Substitutions in a minibinder against anaerobic ribonucleoside triphosphate reductase

The starting design is a helical minibinder of 81 residues that sits along a helix of a bacterial anaerobic ribonucleoside triphosphate reductase. However plausible they look, the structures and binding effects described here are all computed, and none has been measured.

Target sequence: MTPHVMKRDGCKVPFKSERINEAILRAAKAAGVDDADYCATVAEVVSQQMQGRAQVDISEIQTAVENQLMSGPYKQLARAYIEYRHDRDSQREKRGRLNQEISRPG

Starting binder sequence: MSEKEFFRAMRKSLNLVVEGKLSRKEILKAAKSLERMAKEVSPEYYRIMREVRKIVEEGGPVMDALRVIRRNGLLKALIAH

This is the structural model for those sequences.
Amino acid sequence: MTPHVMKRDGCKVPFKSERINEAILRAAKAAGVDDADYCATVAEVVSQQMQGRAQVDISEIQTAVENQLMSGPYKQLARAYIEYRHDRDSQREKRGRLNQEISRPG
Amino acid sequence: MSEKEFFRAMRKSLNLVVEGKLSRKEILKAAKSLERMAKEVSPEYYRIMREVRKIVEEGGPVMDALRVIRRNGLLKALIAH
């Protein structure tokens, strides 16, 4: 049973716990947490929570990861994960506005 | 049949643990129950759940028990069921 993830642009992609793990590891690096086994454990626990669903929104996955990290031993990792997601959303918005402002490469 | 019941019980217990809804006593009770069920399913599952139960019983961090479950492939097996 492999759920599909509905991304914000409407595309569906297969659910992969490895992508969750990679996102957590980036936040762990930013937070100075060197515990790859913990990160993988969280990723697989969240994957199990999504079991039995045909489709899951990306935001549901992100919320599940945040909740697990907030209840875990590394609160700074949880904070970094939340801030990392916020930064990515902000940069996407800024990039969209710059493209509209019409600065064509020459 | 008892394998299906084992994974169903494990999924329910894991979700409650992850959501912070179980006391340490309740986690130990669940681990003991899962150890007993695992014994009827597979010697390997029994060995894994015995280790999990020992960690919880001895006051170890619950995350260490979860690491044991993941390292031995039971989280992946749970997802497959």
């Amino acid at each position: 049973m492999t759920p599909h993830v509905m991304k914000r642009d409407g595309c569906k992609v297969p659910f992969k716990s490895e992508r969750i793990n990679e996102a957590i590891l980036r936040a762990a690096k930013a937070a100075g947490v060197d515990d790859a086994d913990y990160c993988a454990t969280v990723a697989e626990v969240v994957s199990q929570q999504m079991q039995g669903r045909a489709q899951v929104d990306i935001s549901e996955i992100q919320t599940a990861v945040e909740n697990q990290l907030m209840s875990g031993p590394y609160k700074q990792l949880a904070r970094a994960y939340i801030e990392y997601r916020h930064d990515r959303d902000s940069q996407r918005e800024k990039r969209g506005r710059l493209n509209q402002e019409i600065s064509r490469p020459g | 049949m008892s394998e299906k019941e084992f994974f169903r019980a494990m999924r329910k217990s894991l979700n409650l643990v992850v959501e912070g809804k179980l006391s340490r006593k309740e986690i130990l009770k669940a681990a003991k129950s899962l150890e007993r069920m695992a014994k009827e399913v597979s010697p390997e599952y029994y060995r894994i759940m015995r280790e999990v139960r020992k960690i919880v019983e001895e006051g170890g961090p619950v995350m260490d028990a979860l690491r044991v479950i993941r390292r031995n492939g039971l989280l992946k097996a749970l997802i497959a069921h």

The binder's fourth and fifth helices face an acidic patch, where Arg67, Arg70, Arg71 and Lys76 form a network of salt bridges with target Asp35, Asp37 and Glu44. Alongside them, binder Met63 and Leu75 cover target Tyr38, Thr41 and Val45. Farther along, Arg11, Leu14 and Val18 of the binder's first helix join its Leu78 against target Val45, Gln48 and Gln49. Each mutant is made from the current lead, initially this design, and all substitutions are in the binder.

Met63Leu + Arg67Ile + Arg70Asn changes the methionine lying on target Tyr38 and Thr41, and two arginines that between them pair with target Asp35, Asp37 and Glu44. The mutant is predicted to bind worse and has no reliable placement on the target. Lost charge pairing is a likely cause, though the three effects cannot be separated.

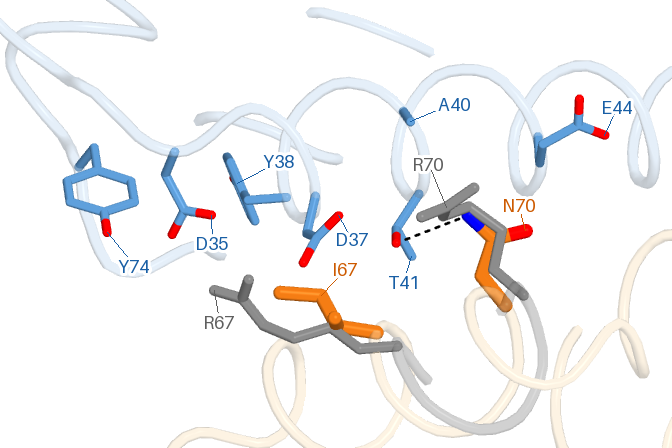
Arg70Asn and Arg67Ile near target Asp35, Asp37 and Glu44, with old side chains in gray, new ones in orange and target residues in blue. In every panel, a dashed line is a polar contact in that particular model; the discussion ignores those that don't recur across predictions.

In Arg11Ser + Arg67Leu + Arg71Gln, the first arginine rests on target Gln48, while the other two bridge to the target's aspartates. This combination ranks lower, and its contacts are uncertain. Neutral side chains cannot form salt bridges, so the acidic patch probably loses useful partners.

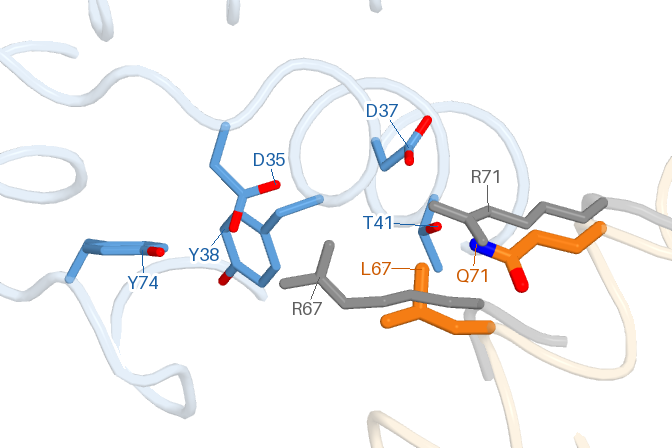
Arg67Leu and Arg71Gln beside target Asp35, Asp37 and Tyr38.

Glu19Asn + Leu66Ala alters two residues that only graze the target, at Gln49 and Thr41 respectively. The ranking is essentially unchanged, and the starting design remains the lead. Both replacements keep the same faint contacts, suggesting that neither the charge nor the leucine's bulk contributes much.

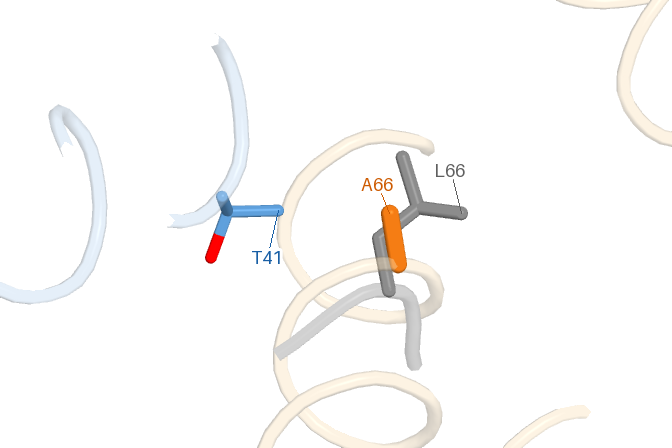
Leu66Ala next to target Thr41.

Arg11Tyr + Val18Met + Leu75Lys replaces the arginine on target Gln48 and two hydrophobic residues that share target Val45. The mutant ranks worse, with no dependable model of the complex. Lysine might suit nearby target Glu44, but it is plausibly a poor cover for valine, and the other two substitutions may also fit badly.

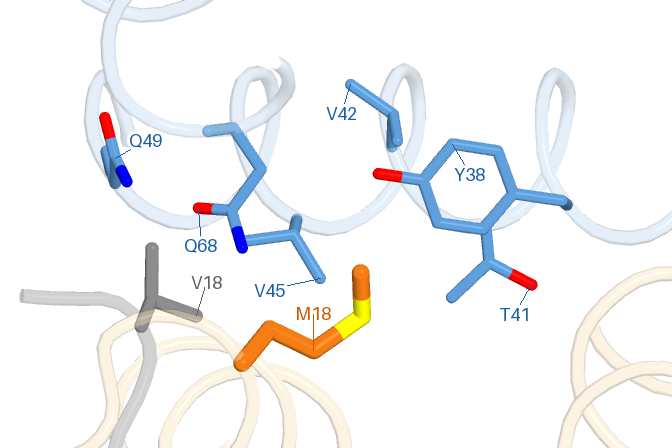
Val18Met with target Val45, Gln49 and Gln68.

Both residues changed in Arg11Met + Leu14Ala lie against target Gln48. Predicted binding is worse, and the binder's position becomes unclear. Alanine offers much less packing surface than leucine, and methionine lacks arginine's polar tip; either loss could matter.

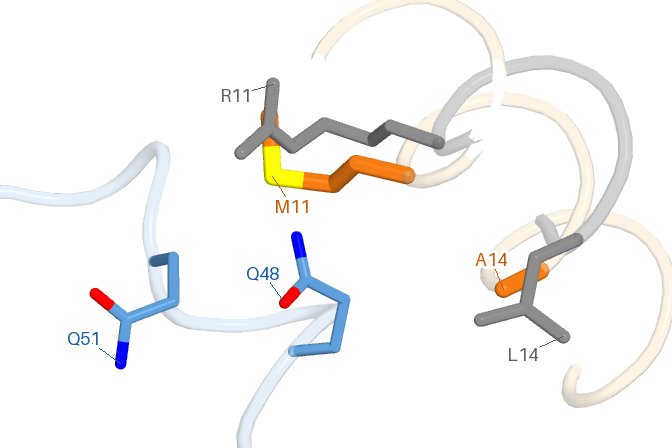
Arg11Met and Leu14Ala near target Gln48 and Gln51.

Arg67Glu reverses the charge of a residue that pairs with target Asp35 and Asp37 and leans on target Tyr38. It ranks lower. No trustworthy pose emerges, but repulsion between glutamate and the two aspartates is the natural inference. A need for positive charge here would also fit the earlier mutants carrying isoleucine or leucine.

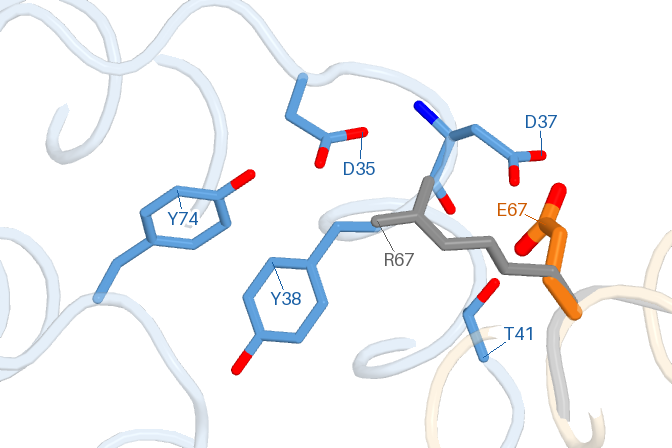
Arg67Glu with target Asp35, Asp37 and Tyr38.

Leu66Met + Ile79Leu exchanges hydrophobic residues at two light contacts, the first with target Thr41 and the second with target Glu44, Ser47, Gln48 and Gln51. The pair is predicted to bind worse and cannot be placed with confidence. Side-chain shape may matter, but such marginal contacts do not explain the result.

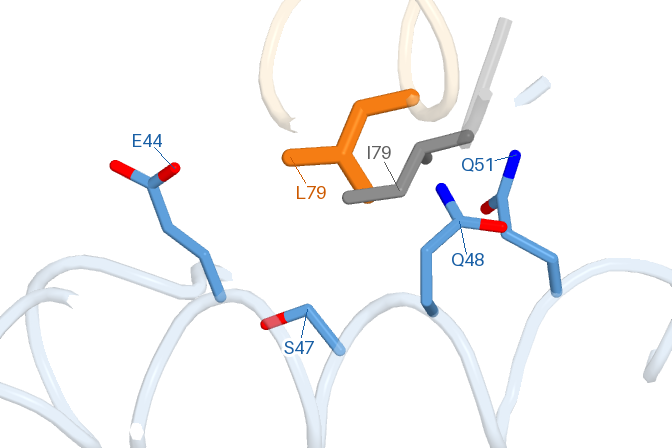
Ile79Leu beside target Glu44, Ser47, Gln48 and Gln51.

Glu19Asn + Lys25Arg + Leu66Ala revisits the residues skimming target Gln49 and Thr41, and also changes a second-helix lysine with no persistent target contact. This mutant ranks higher and becomes the current lead, carrying all three substitutions forward. Binder Asn19 and Ala66 still touch only lightly, and Arg25 finds no steady partner. Since the other two substitutions were neutral together, Lys25Arg appears to make the difference in this setting, perhaps through an effect within the binder.

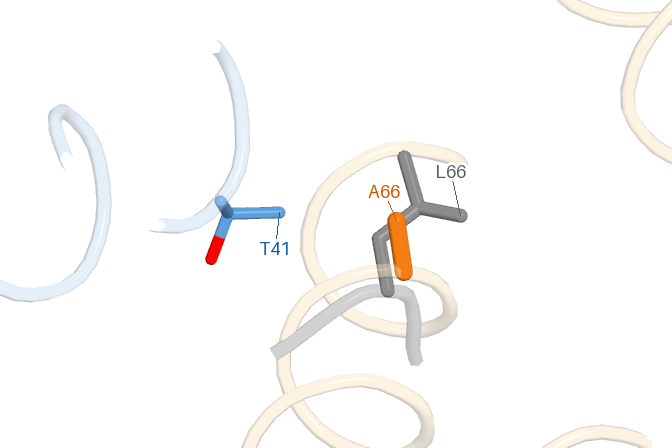
Leu66Ala and neighboring target Thr41.

Leu14Gln + Asn19Tyr changes the leucine resting on target Gln48 and the asparagine at the edge of target Gln49. It ranks far worse than the current lead, leaving no reliable contacts to inspect. Polar glutamine may weaken the leucine's packing, or the tyrosine ring may crowd the rim.

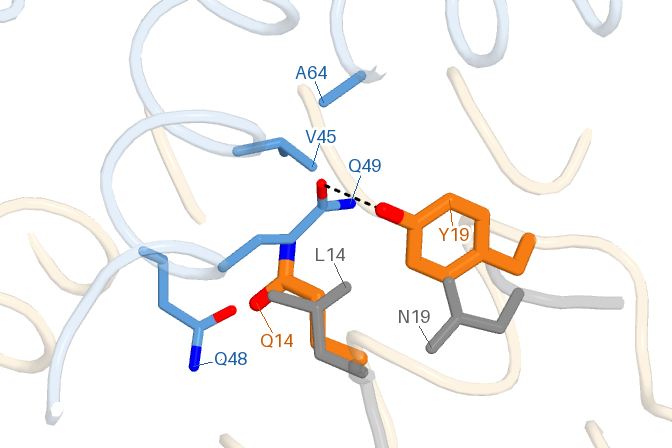
Leu14Gln and Asn19Tyr near target Val45, Gln48 and Gln49.

Arg11Leu + Ile79Leu acts on an arginine that now just brushes target Gln48 and Gln51, and an isoleucine now seated against both of those and target Glu44 and Ser47. The mutant is predicted to bind far worse, and its pose is uncertain. Both mutants containing Ile79Leu have lost ground, which hints at a preference for isoleucine's branching, although neither isolates it.

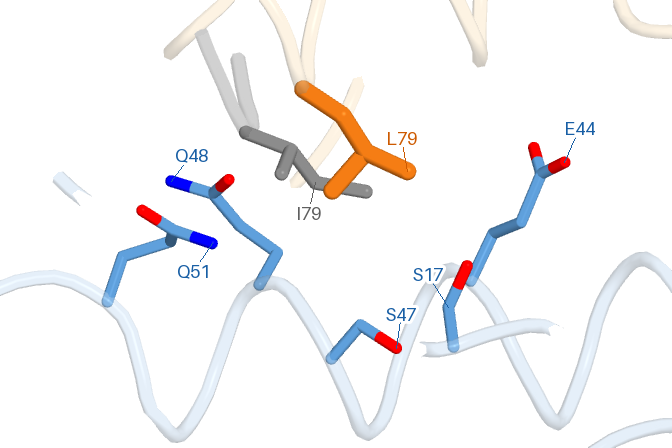
Ile79Leu among target Glu44, Ser47, Gln48 and Gln51.

Arg11Ile changes only that arginine, with its glancing contact to target Gln48 and Gln51. The ranking is far lower, and no convincing complex is modelled. The slight contact hardly accounts for this. Arginine may help through its charge or its greater tendency to form helices, and the earlier mutants replacing it also ranked lower.

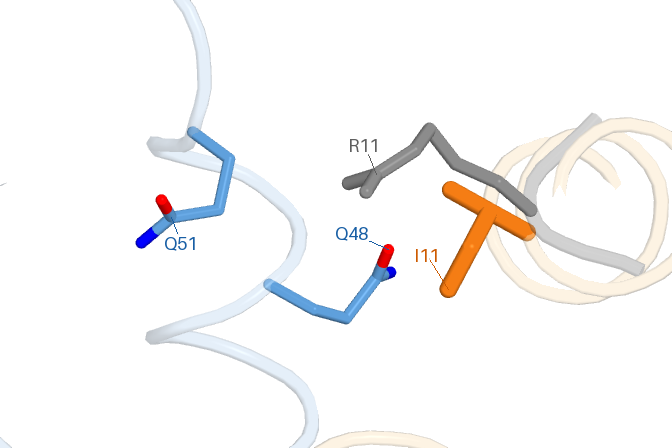
Arg11Ile with target Gln48 and Gln51.

His81Gln replaces the binder's last residue, which sits in a loop without a regular target partner. It is predicted to bind far better and is kept in the current lead. The glutamine makes only a faint contact with target Met1. The gain belongs to this single substitution, but the contacts leave its size unexplained.

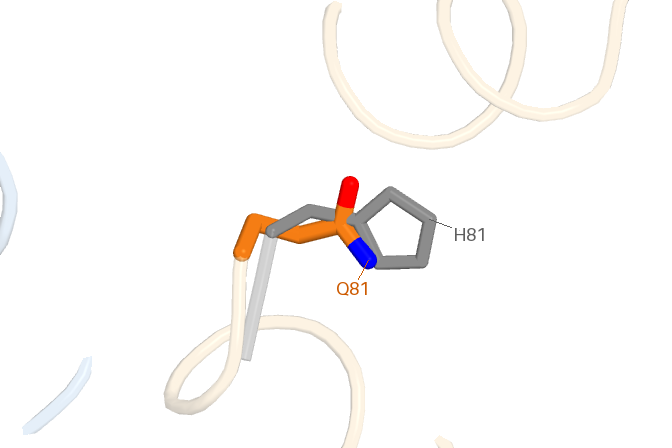
His81Gln, with no target residue near enough to draw.

Met10Leu + Val18Thr + Ile69Met combines a change to the valine on target Val45 with two at positions lacking stable target contacts. The mutant ranks far lower and has no well-defined position on the target. Altered packing inside the binder is one possibility, and this result alone cannot assign blame to the threonine.

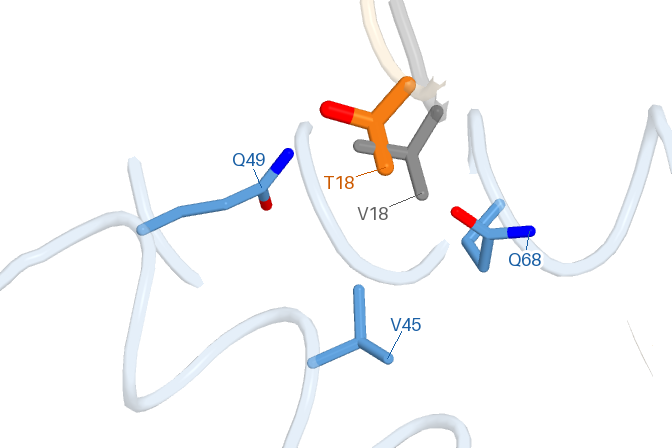
Val18Thr with target Val45, Gln49 and Gln68.

Val18Thr + Glu57Gln + Ile69Met again changes the valine on target Val45, while neither of the other old residues steadily touches the target. It ranks about level with the current lead and is not carried forward. Binder Thr18 keeps the Val45 contact, reaches target Gln68 and hydrogen-bonds to target Gln49, and binder Met63 gains target Val42. Threonine can thus be accommodated, which casts suspicion on Met10Leu in the preceding mutant, unless Glu57Gln compensates here.

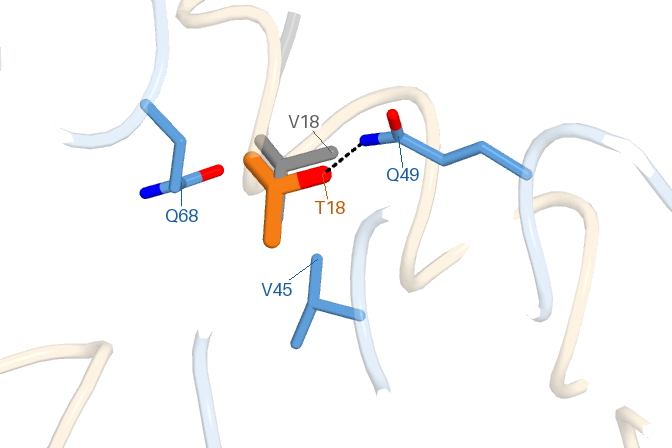
Val18Thr beside target Val45, Gln49 and Gln68.

Arg11Phe + Leu14Ala + Met63Glu replaces an arginine now hydrogen-bonded to the backbone of target Gln48, the leucine against that same residue, and the methionine on target Tyr38 and Thr41. Predicted binding is far worse, with the new contacts unresolved. Losing the hydrogen bond, shrinking the leucine and bringing a carboxylate near the acidic patch could each contribute.

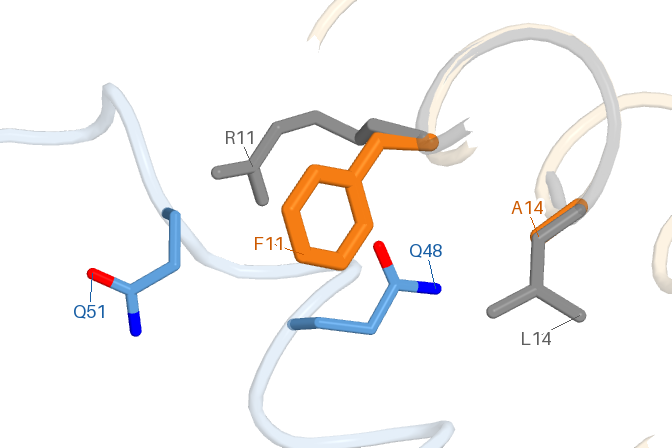
Arg11Phe and Leu14Ala with target Gln48 and Gln51.

Val17Ala + Val18Thr alters adjacent valines, the first without a lasting target contact and the second on target Val45. The pair ranks better and becomes the current lead. Binder Thr18 retains that packing, hydrogen-bonds to target Gln49 and makes a backbone hydrogen bond with target Gln68. Binder Asn15 also settles against target Gln49, and binder Met63 extends to target Val42 and Val45. Threonine has valine's shape with a hydroxyl in place of one methyl, which suits this partly polar site. Its earlier appearances brought no gain, however, so the smaller Ala17 may help the binder's helix settle.

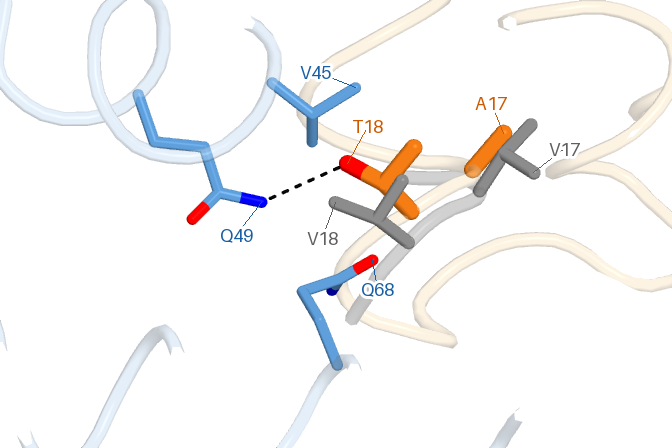
Val18Thr and Val17Ala near target Val45, Gln49 and Gln68.

Arg70Glu + Leu75Thr + Ile79Lys changes three residues surrounding target Glu44. The arginine also pairs with target Asp37 and hydrogen-bonds to target Thr41, the leucine covers target Val45, and the isoleucine meets target Ser47 and Gln48. This mutant ranks far worse and yields no credible pose. Charge repulsion and lost hydrophobic packing are both likely, in unknown proportions.

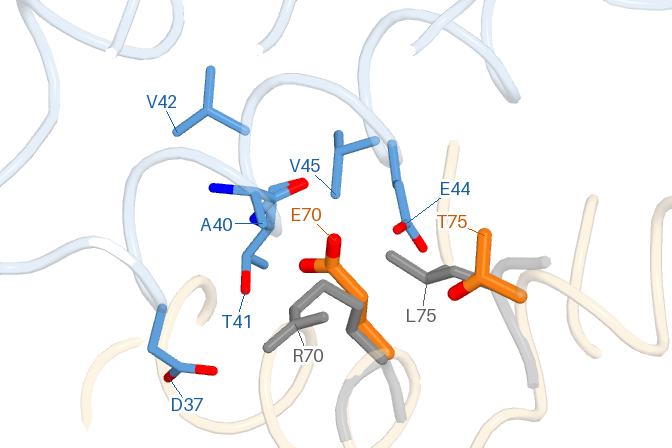
Arg70Glu and Leu75Thr with target Asp37, Thr41, Glu44 and Val45.

Ile48Thr changes a residue in the binder's third helix that has no consistent contact with the target. Predicted binding stays about the same, so the current lead is retained. Threonine makes no steady contact either, which probably explains the indifference.

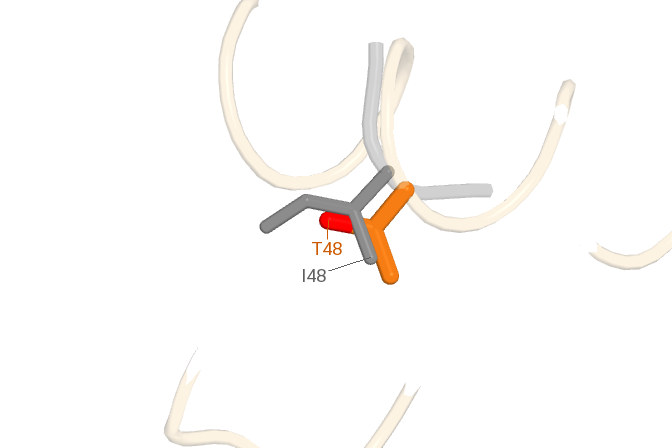
Binder Ile48Thr, with no target residue close enough to show.

The best design is therefore the starting binder with Val17Ala + Val18Thr + Glu19Asn + Lys25Arg + Leu66Ala + His81Gln. It is predicted to bind far better than the start, and its interface is modelled with confidence.

Final binder sequence: MSEKEFFRAMRKSLNLATNGKLSRREILKAAKSLERMAKEVSPEYYRIMREVRKIVEEGGPVMDAARVIRRNGLLKALIAQ

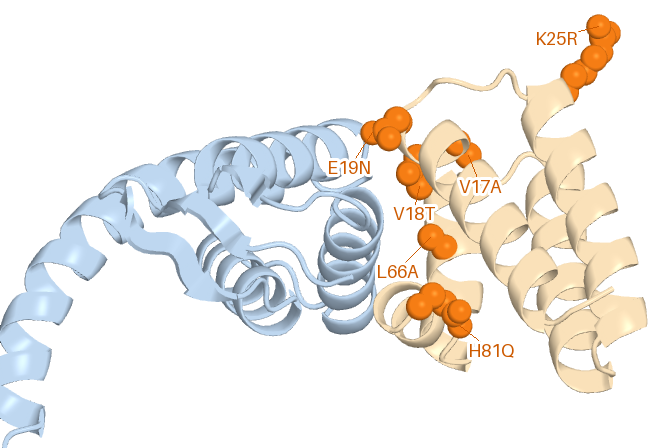
The whole final complex, with the target in pale blue, the binder in pale orange and side chains that differ from the start as orange spheres.

The predictions favor a binder that meets target Asp35, Asp37 and Glu44 with long, positive side chains, here Arg67, Arg70, Arg71 and Lys76. Arg67 has the most direct support, while Lys76 is untested. Next to these charges they favor hydrophobic cover along the target helix from Tyr38 to Gln48, supplied by binder Met63, Leu75, Leu78 and Ile79. Near target Gln48, Gln49 and Gln68, the modelled interface uses small hydrogen-bonding residues, binder Asn15 and Thr18, the latter best accompanied by Ala17.

The predictions also favor keeping binder Arg11, Arg25 and Gln81, despite their slight or absent contacts. They disfavor acidic or neutral replacements for the arginines facing the acidic patch. On the weaker evidence of combined substitutions, they also argue against smaller or polar residues at binder Leu14, Met63 and Leu75, and against even conservative changes at Met10 and Ile79.